# Fitting a nanobody to a SAM-dependent methyltransferase

A lysine projects from a helix of the target, a SAM-dependent methyltransferase from Eubacteriales, where two loops of the starting nanobody meet. It offers a binder both a charged tip and a hydrocarbon stem. All structures and binding effects described here are computed, and none has been measured.

Target sequence: MNLGPRLQRVAAFVPEGSRLGDIGTDHAYLPIFLWENHKIIKAVAVDVHEGPYRSACSAIASRGLQSVIDVRYGDGLKPIQAGEVDALTLAGMGGNTMLEIFAVRPDVMSQVNELILQPQGAEGKVRLTLLQGGWRMKREEYVAEEGRIYGVMHFSRREGYALAELQCKMQKWLDQVGAVSDDSQLSESILTQWIWEWGPLALEDPGEELKVLILEQIKTFRRTIHEMQKSSQEKVQKRIQEYTTSIKVVEELVKCLFPSV

Starting nanobody: EVQLVESGGGLVQPGGSLTLSCAASGFSIIINLMAWYRQAPGKKRELVAGINVFNETNYMDSVKGRFTISRDNAKNSVYLQMNSLRAEDTAVYYCATNNSDGIFFNFLEMTLWGQGTLVTVSS

Computed backbone of the complex, before any changes:
């Protein structure tokens, strides 16, 4: 089984010996790859859409894997019994959708020790909500695939950094921005939010993918300001100021992360 | 319109009970941290109880065992059941969440507050 770079990164984070739940499995390629590479004991593969569900069933049957990978049609964690899985993979879905999936089955979540997530949107909310729920962030990385950049996150009940430890790690960047800012409290607040959106562990060891992502966000801010400058409304002018301040704060962060830039 | 509206406050005797309700509109509570705070005259606002996305609850020490926070996702509402009320529980009670309507999402602070409901515990 060959996976694209995005799903290979998700697979790399799955602990050896996991009883896996793969939610939104699509074709079940991730659990098949993990089984073939001896990373999992068994899997439950779930999809809410009939087409992907049928594709997953076909992929499992053609490989004779029905005894180890159980494909289920259903919404999120609803077809999973509590204690049946100890690790979850959720990739290629919105972060708010992931949080809704977790929220409707707290009994299943209480028996899960590992989350390997690739959210598309609301990444900061996913990080903070899980950390506030007692999860620890073990690692996170960015991966490029077909002209897009994706973040992959690993949370654990047992290992990694708790919320307070991550807040401590990010203090150095907040101090630097505060030292050069006219309004240090506002600038630190804005930077705090962007650190959560990009990931404090990814920022500790930033790669080229993260650099590209941050620089593209600055370009997006400038385009948004340009469009908003067509209005004289006070509400719009306040938003322009927020975006302008965000650019300044993010540019200071870039100097910190990439000194030769 | 995004808002929180509290109800259920009133006058109650020591040892009595009240149930406070918080109705959310314009957003879903299921993916948000929800909390009750209170503020007595001349004092700082203090966290009373919270409930997170995983239905895990926390309480200030003085209300533990007497107060219960709960949520009803179908009604998009949060409740505070207050039993064995004491004079020291007299305060304005606020429902709060970390939801924001700006371009920045701040999960570390409560960003949306109700207007409050008064609870008076007096003989």

Each mutant is made from the best design so far and compared with it.

## Around target K125 and the CDR2 patch

The first mutant changes F to Y at position 107 in CDR3. The phenylalanine rests against target G124, K125 and L128, and its backbone hydrogen-bonds to Q132. The mutation is predicted to improve binding and is carried forward. Tyrosine keeps only K125 and L128, while binder N55 gains contact with target P106, so the benefit may be indirect.

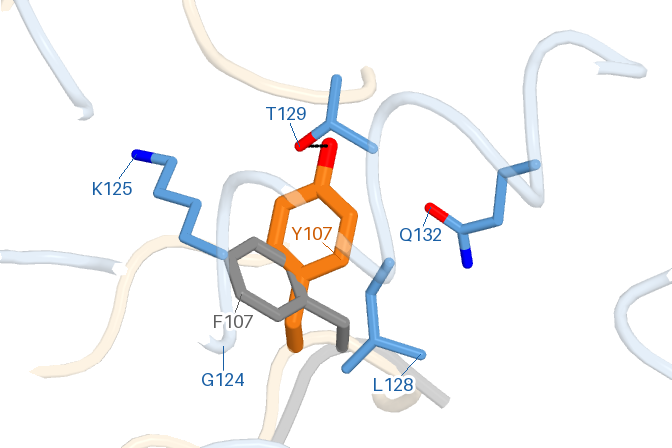
F to Y at position 107, with the old side chain gray, the new one orange and target residues, including K125, L128 and Q132, blue. Here and below, any dashes link polar atoms that lie close in one sampled model; some don't hold up in repeat predictions, and the text doesn't count them.

In CDR2, V to Y at position 53 is paired with E to D at position 56. The valine lies against target A103 and T129, and the glutamate grazes G133 and R157. Predicted affinity is lower. Y53 adds a hydrogen bond to the backbone of target L99, but D56 finds no stable partner and the nanobody shifts, separating its I31 from target K125 and its F54 from M109 and L130. The larger ring may be responsible, though neither mutation is isolated.

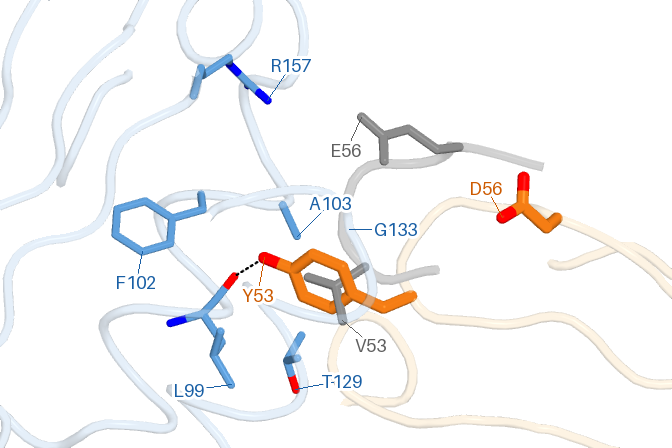
V to Y at position 53 and E to D at position 56, with target L99, A103, T129 and G133.

Next comes F to E at position 105, whose phenylalanine touches target K125 and makes a backbone hydrogen bond to Q193. The calculation strongly disfavors it. No reliable binding arrangement emerges, so contacts cannot explain the result.

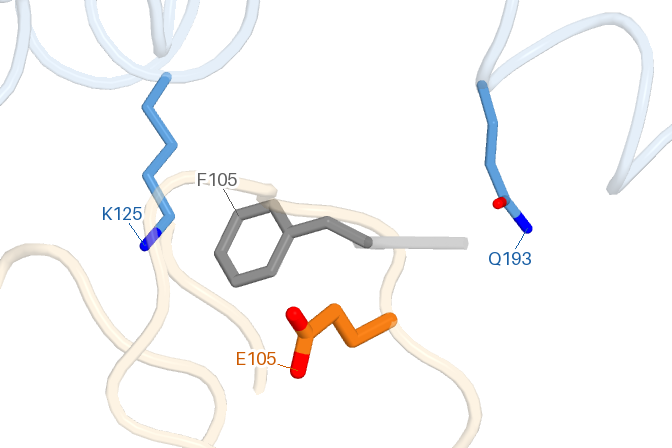
F to E at position 105, beside target K125 and Q193.

The neighboring asparagine only brushes target S189 and Q193. Changing N to Y at position 106 is predicted to be very damaging. The complex becomes uncertain, perhaps because the loop cannot accommodate a bulky ring here.

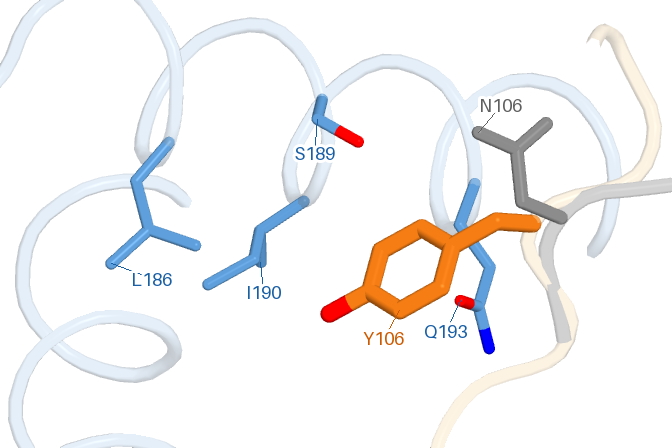
N to Y at position 106, near target S189 and Q193.

V to Q at position 53 replaces the valine that meets target A103 and T129. Predicted affinity is far lower, and the nanobody cannot be placed reliably. Together with the tyrosine mutant, this suggests a site suited to a small, nonpolar side chain.

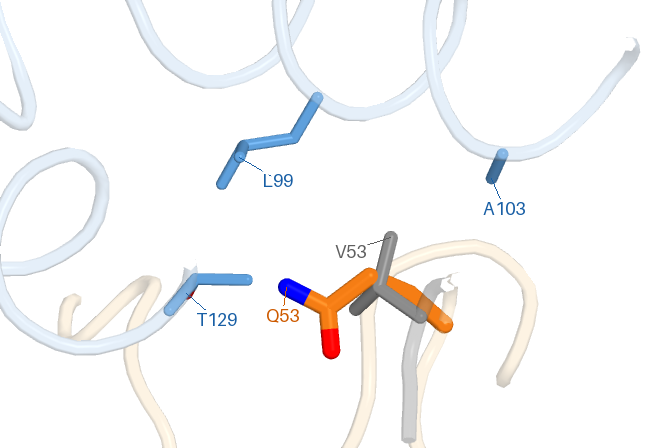
V to Q at position 53, overlaid on the earlier pose beside target L99, A103 and T129.

Another mutant combines I to K at position 31 with E to H at position 56. The CDR1 isoleucine nestles among target N96, L99, E100 and K125, while the glutamate skims G133 and R157. The pair is predicted to impair binding severely and gives no dependable structure. Placing a positive charge near K125 is a plausible cause, but histidine may contribute.

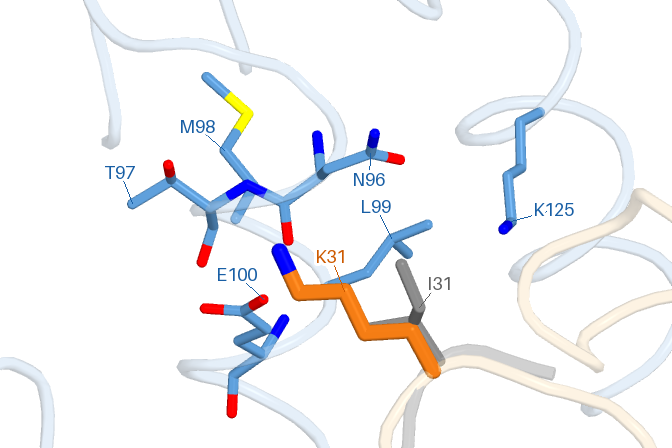
I to K at position 31, overlaid on the earlier pose among target N96, L99, E100 and K125.

F to L at position 54 removes a ring that sits against target M109, L130, G133 and W135. This is heavily disfavored by the calculation, which finds no convincing pose. Leucine is also hydrophobic, so the patch probably needs the size or flat shape of phenylalanine.

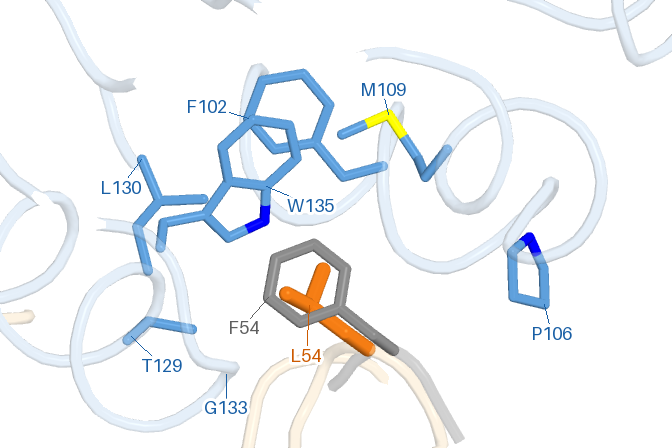
F to L at position 54, overlaid on the earlier pose near target M109, L130, G133 and W135.

The same ring is removed by F to S at position 54, here with N to Q at position 52, whose asparagine lightly touches target Q132 and G133. Predicted affinity is much lower, with the pose unresolved. Loss of the ring could suffice, as the leucine mutant suggests, leaving the effect of Q52 unknown.

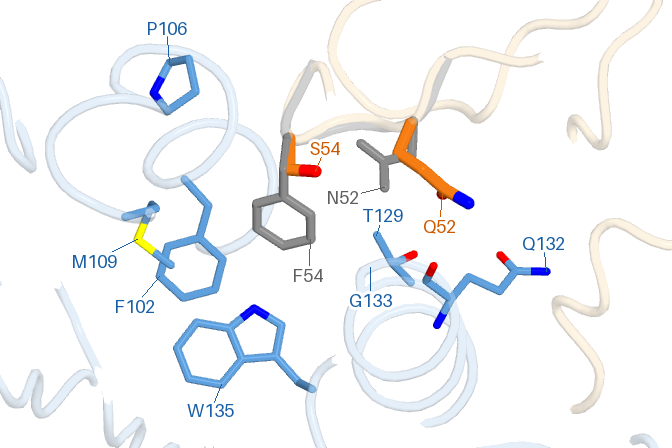
F to S at position 54 and N to Q at position 52, overlaid on the earlier pose near target Q132, G133 and W135.

In CDR1, N to E at position 32 replaces an asparagine hydrogen-bonded to target K125. The mutation is predicted to impair binding. E32 forms a salt bridge with the lysine and binder Y107 reaches target E197, but binder N55 and I103 lose target P106 and R239, respectively. The ion pair may not repay those losses and the cost of stripping water from its charges.

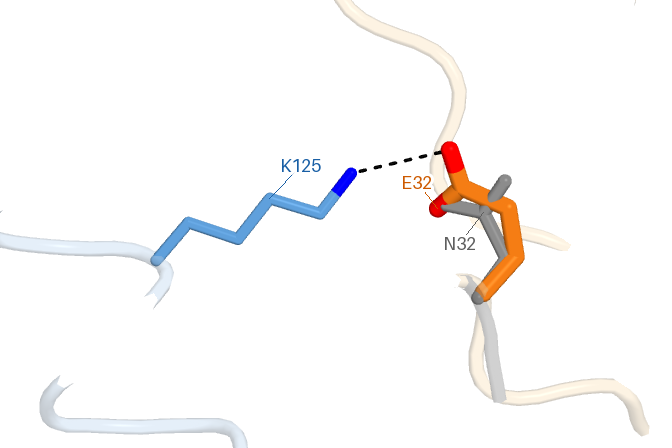
N to E at position 32, beside target K125.

## CDR3 and the edge of CDR2

N to I at position 106 alters the asparagine at the fringe of target S189 and Q193. The calculation disfavors it sharply and yields no trustworthy complex. Since tyrosine fares similarly, a small polar residue may support the loop's shape.

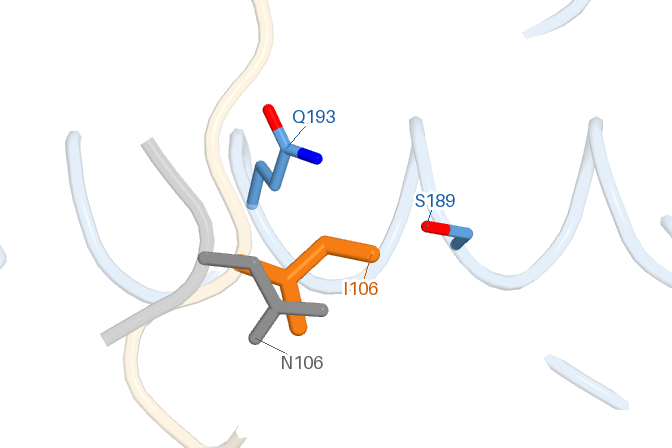
N to I at position 106, near target S189 and Q193.

The next mutant joins E to Q at position 56 with Y to P at position 107. The glutamate hardly reaches target G133 and R157, and the tyrosine leans on K125 and L128. The combination is predicted to be advantageous and becomes the best design so far. Q56 settles against target G133 and hydrogen-bonds to its backbone, while P107 retains L128. An amide can donate a hydrogen bond that a carboxylate cannot, and proline may stiffen CDR3, but the credit cannot be divided.

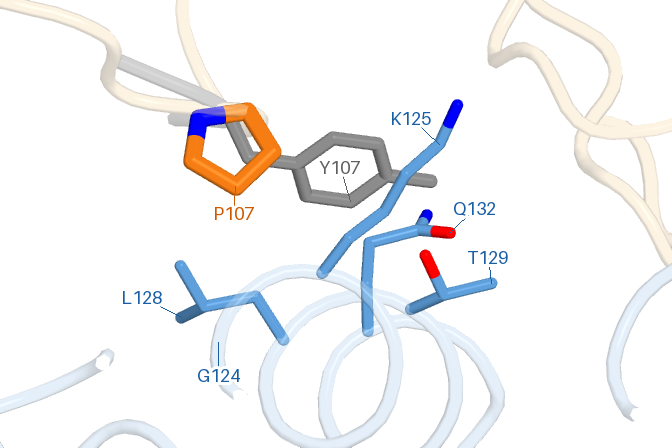
Y to P at position 107, with target K125, L128 and Q132.

F to L at position 104 replaces a ring now contacting target I190 and E242. Predicted affinity is essentially unchanged, and phenylalanine stays. L104 gives up that packing but makes a backbone hydrogen bond to target Q193, which may compensate.

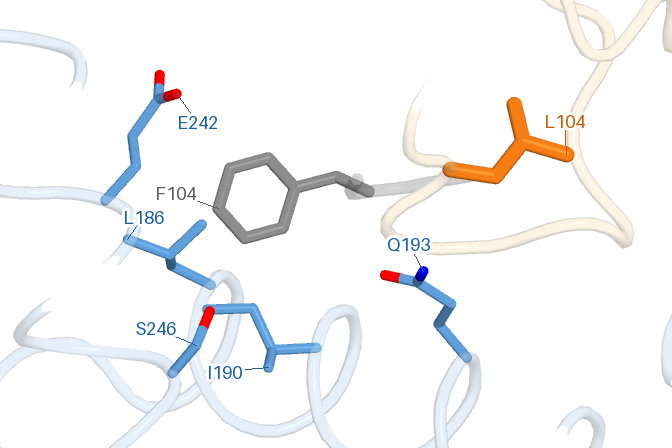
F to L at position 104, near target I190, Q193 and E242.

F to S at position 105 changes a residue whose only contact is now its backbone hydrogen bond to target Q193. This is predicted to improve binding greatly and is carried forward. Serine merely grazes target S189 and Q193, but binder F104 gains target R239 and binder N106 gains T192. Removing an idle ring probably lets its neighbors sit closer.

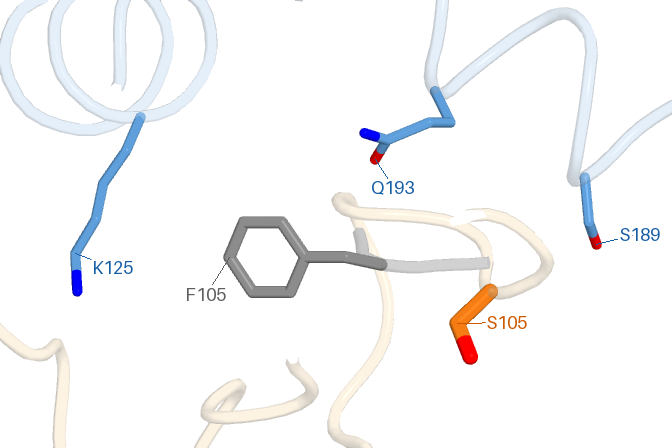
F to S at position 105, with target K125, S189 and Q193.

That serine, at the margin of target S189 and Q193, is then replaced: S to E at position 105. Predicted affinity is lower, although E105 forms a salt bridge with target K125. Glutamate is now disfavored here in two backgrounds, suggesting that its charge or length costs more than the pairing returns.

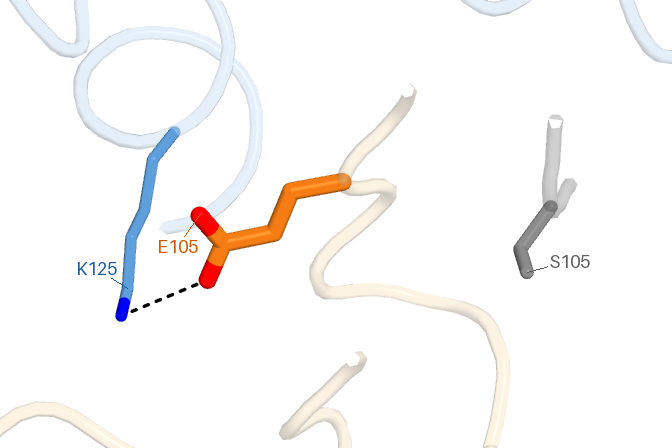
S to E at position 105 beside target K125, with the old binder overlaid on the new pose.

## Hydrophobic contacts across the three loops

F to L at position 54 now accompanies S to T at position 105. The ring contacts target F102, T129, L130, G133 and W135, while the serine brushes S189 and Q193. The mutant is predicted to be highly damaging. L54 keeps only F102, whereas T105 touches what serine did. Lost aromatic packing is the likelier cause, given the earlier result for leucine alone.

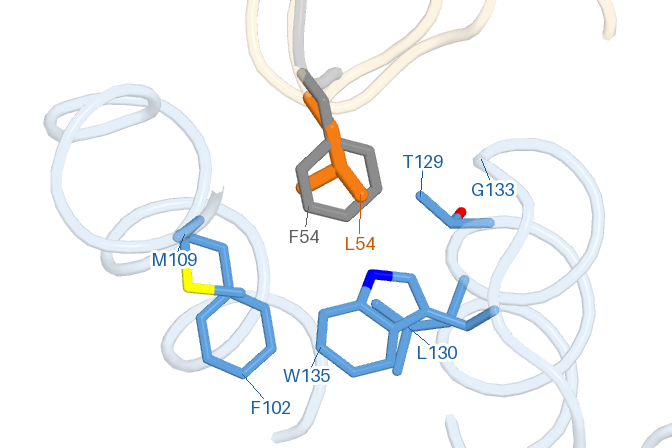
F to L at position 54, among target F102, T129, L130, G133 and W135.

I to L at position 31 moves a branch in the side chain lying against target N96, L99, E100 and K125. The calculation disfavors it. Leucine keeps those partners, but binder N32 loses its hydrogen bond to K125 and binder V53 leaves target A103. The shape of isoleucine apparently helps position other contacts.

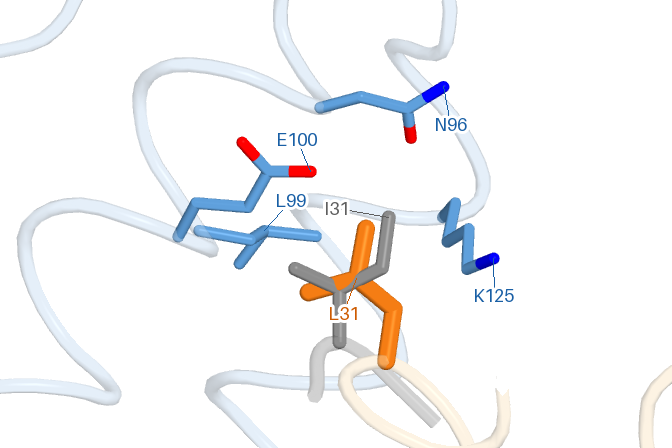
I to L at position 31, among target N96, L99, E100 and K125.

Q to E at position 56 is combined with F to M at position 104. The glutamine hydrogen-bonds to the backbone of target G133, and the ring meets I190, R239, E242 and Y243. Predicted affinity is far lower. E56 loses the hydrogen bond, and M104 keeps only I190 and E242. Binder I103 gains a backbone hydrogen bond to target Q193, but binder N106 loses S189, and both it and P107 lose target T192. Either mutation, or both, could be responsible.

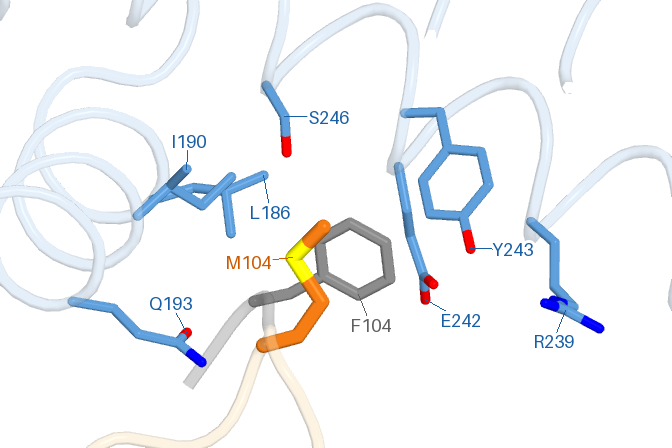
F to M at position 104, with target I190, R239, E242 and Y243.

## The whole interface

The best design overall carries E to Q at position 56, F to S at position 105 and F to P at position 107. Its predicted affinity is far higher than that of the starting nanobody, and its interface is modelled with confidence.

Final nanobody: EVQLVESGGGLVQPGGSLTLSCAASGFSIIINLMAWYRQAPGKKRELVAGINVFNQTNYMDSVKGRFTISRDNAKNSVYLQMNSLRAEDTAVYYCATNNSDGIFSNPLEMTLWGQGTLVTVSS

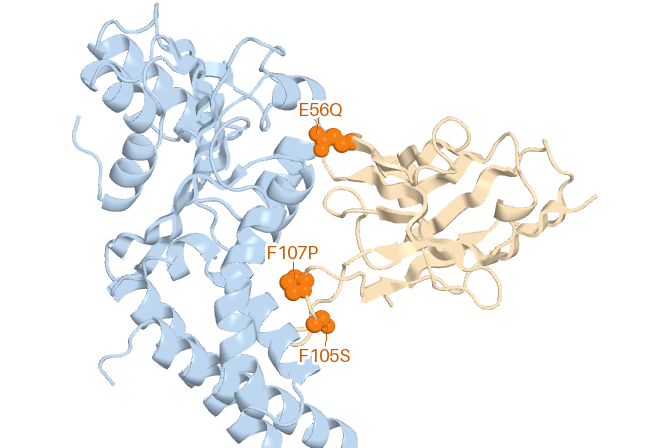
The final complex, with the target pale blue, the binder pale orange and side chains that differ from the start as orange spheres.

In CDR1, the predictions favor isoleucine at position 31 against the target helix bearing L99, with a neutral asparagine at 32 bonding to target K125. In CDR2, they favor a small valine at 53, a phenylalanine at 54 against target F102 and W135, and a glutamine at 56 reaching the backbone of G133.

In CDR3, the favored design sets hydrophobic I103 and F104 against the target surface around I190, W194 and Y243, though leucine at 104 is predicted to be tolerated in an earlier background. Small, polar S105 and N106 follow, then P107, whose benefit is seen only together with Q56. The predictions argue against longer side chains at 53, loss of the ring at 54, hydrophobic bulk at 106, and glutamate at 32 or 105, even where it pairs with the target's lysine.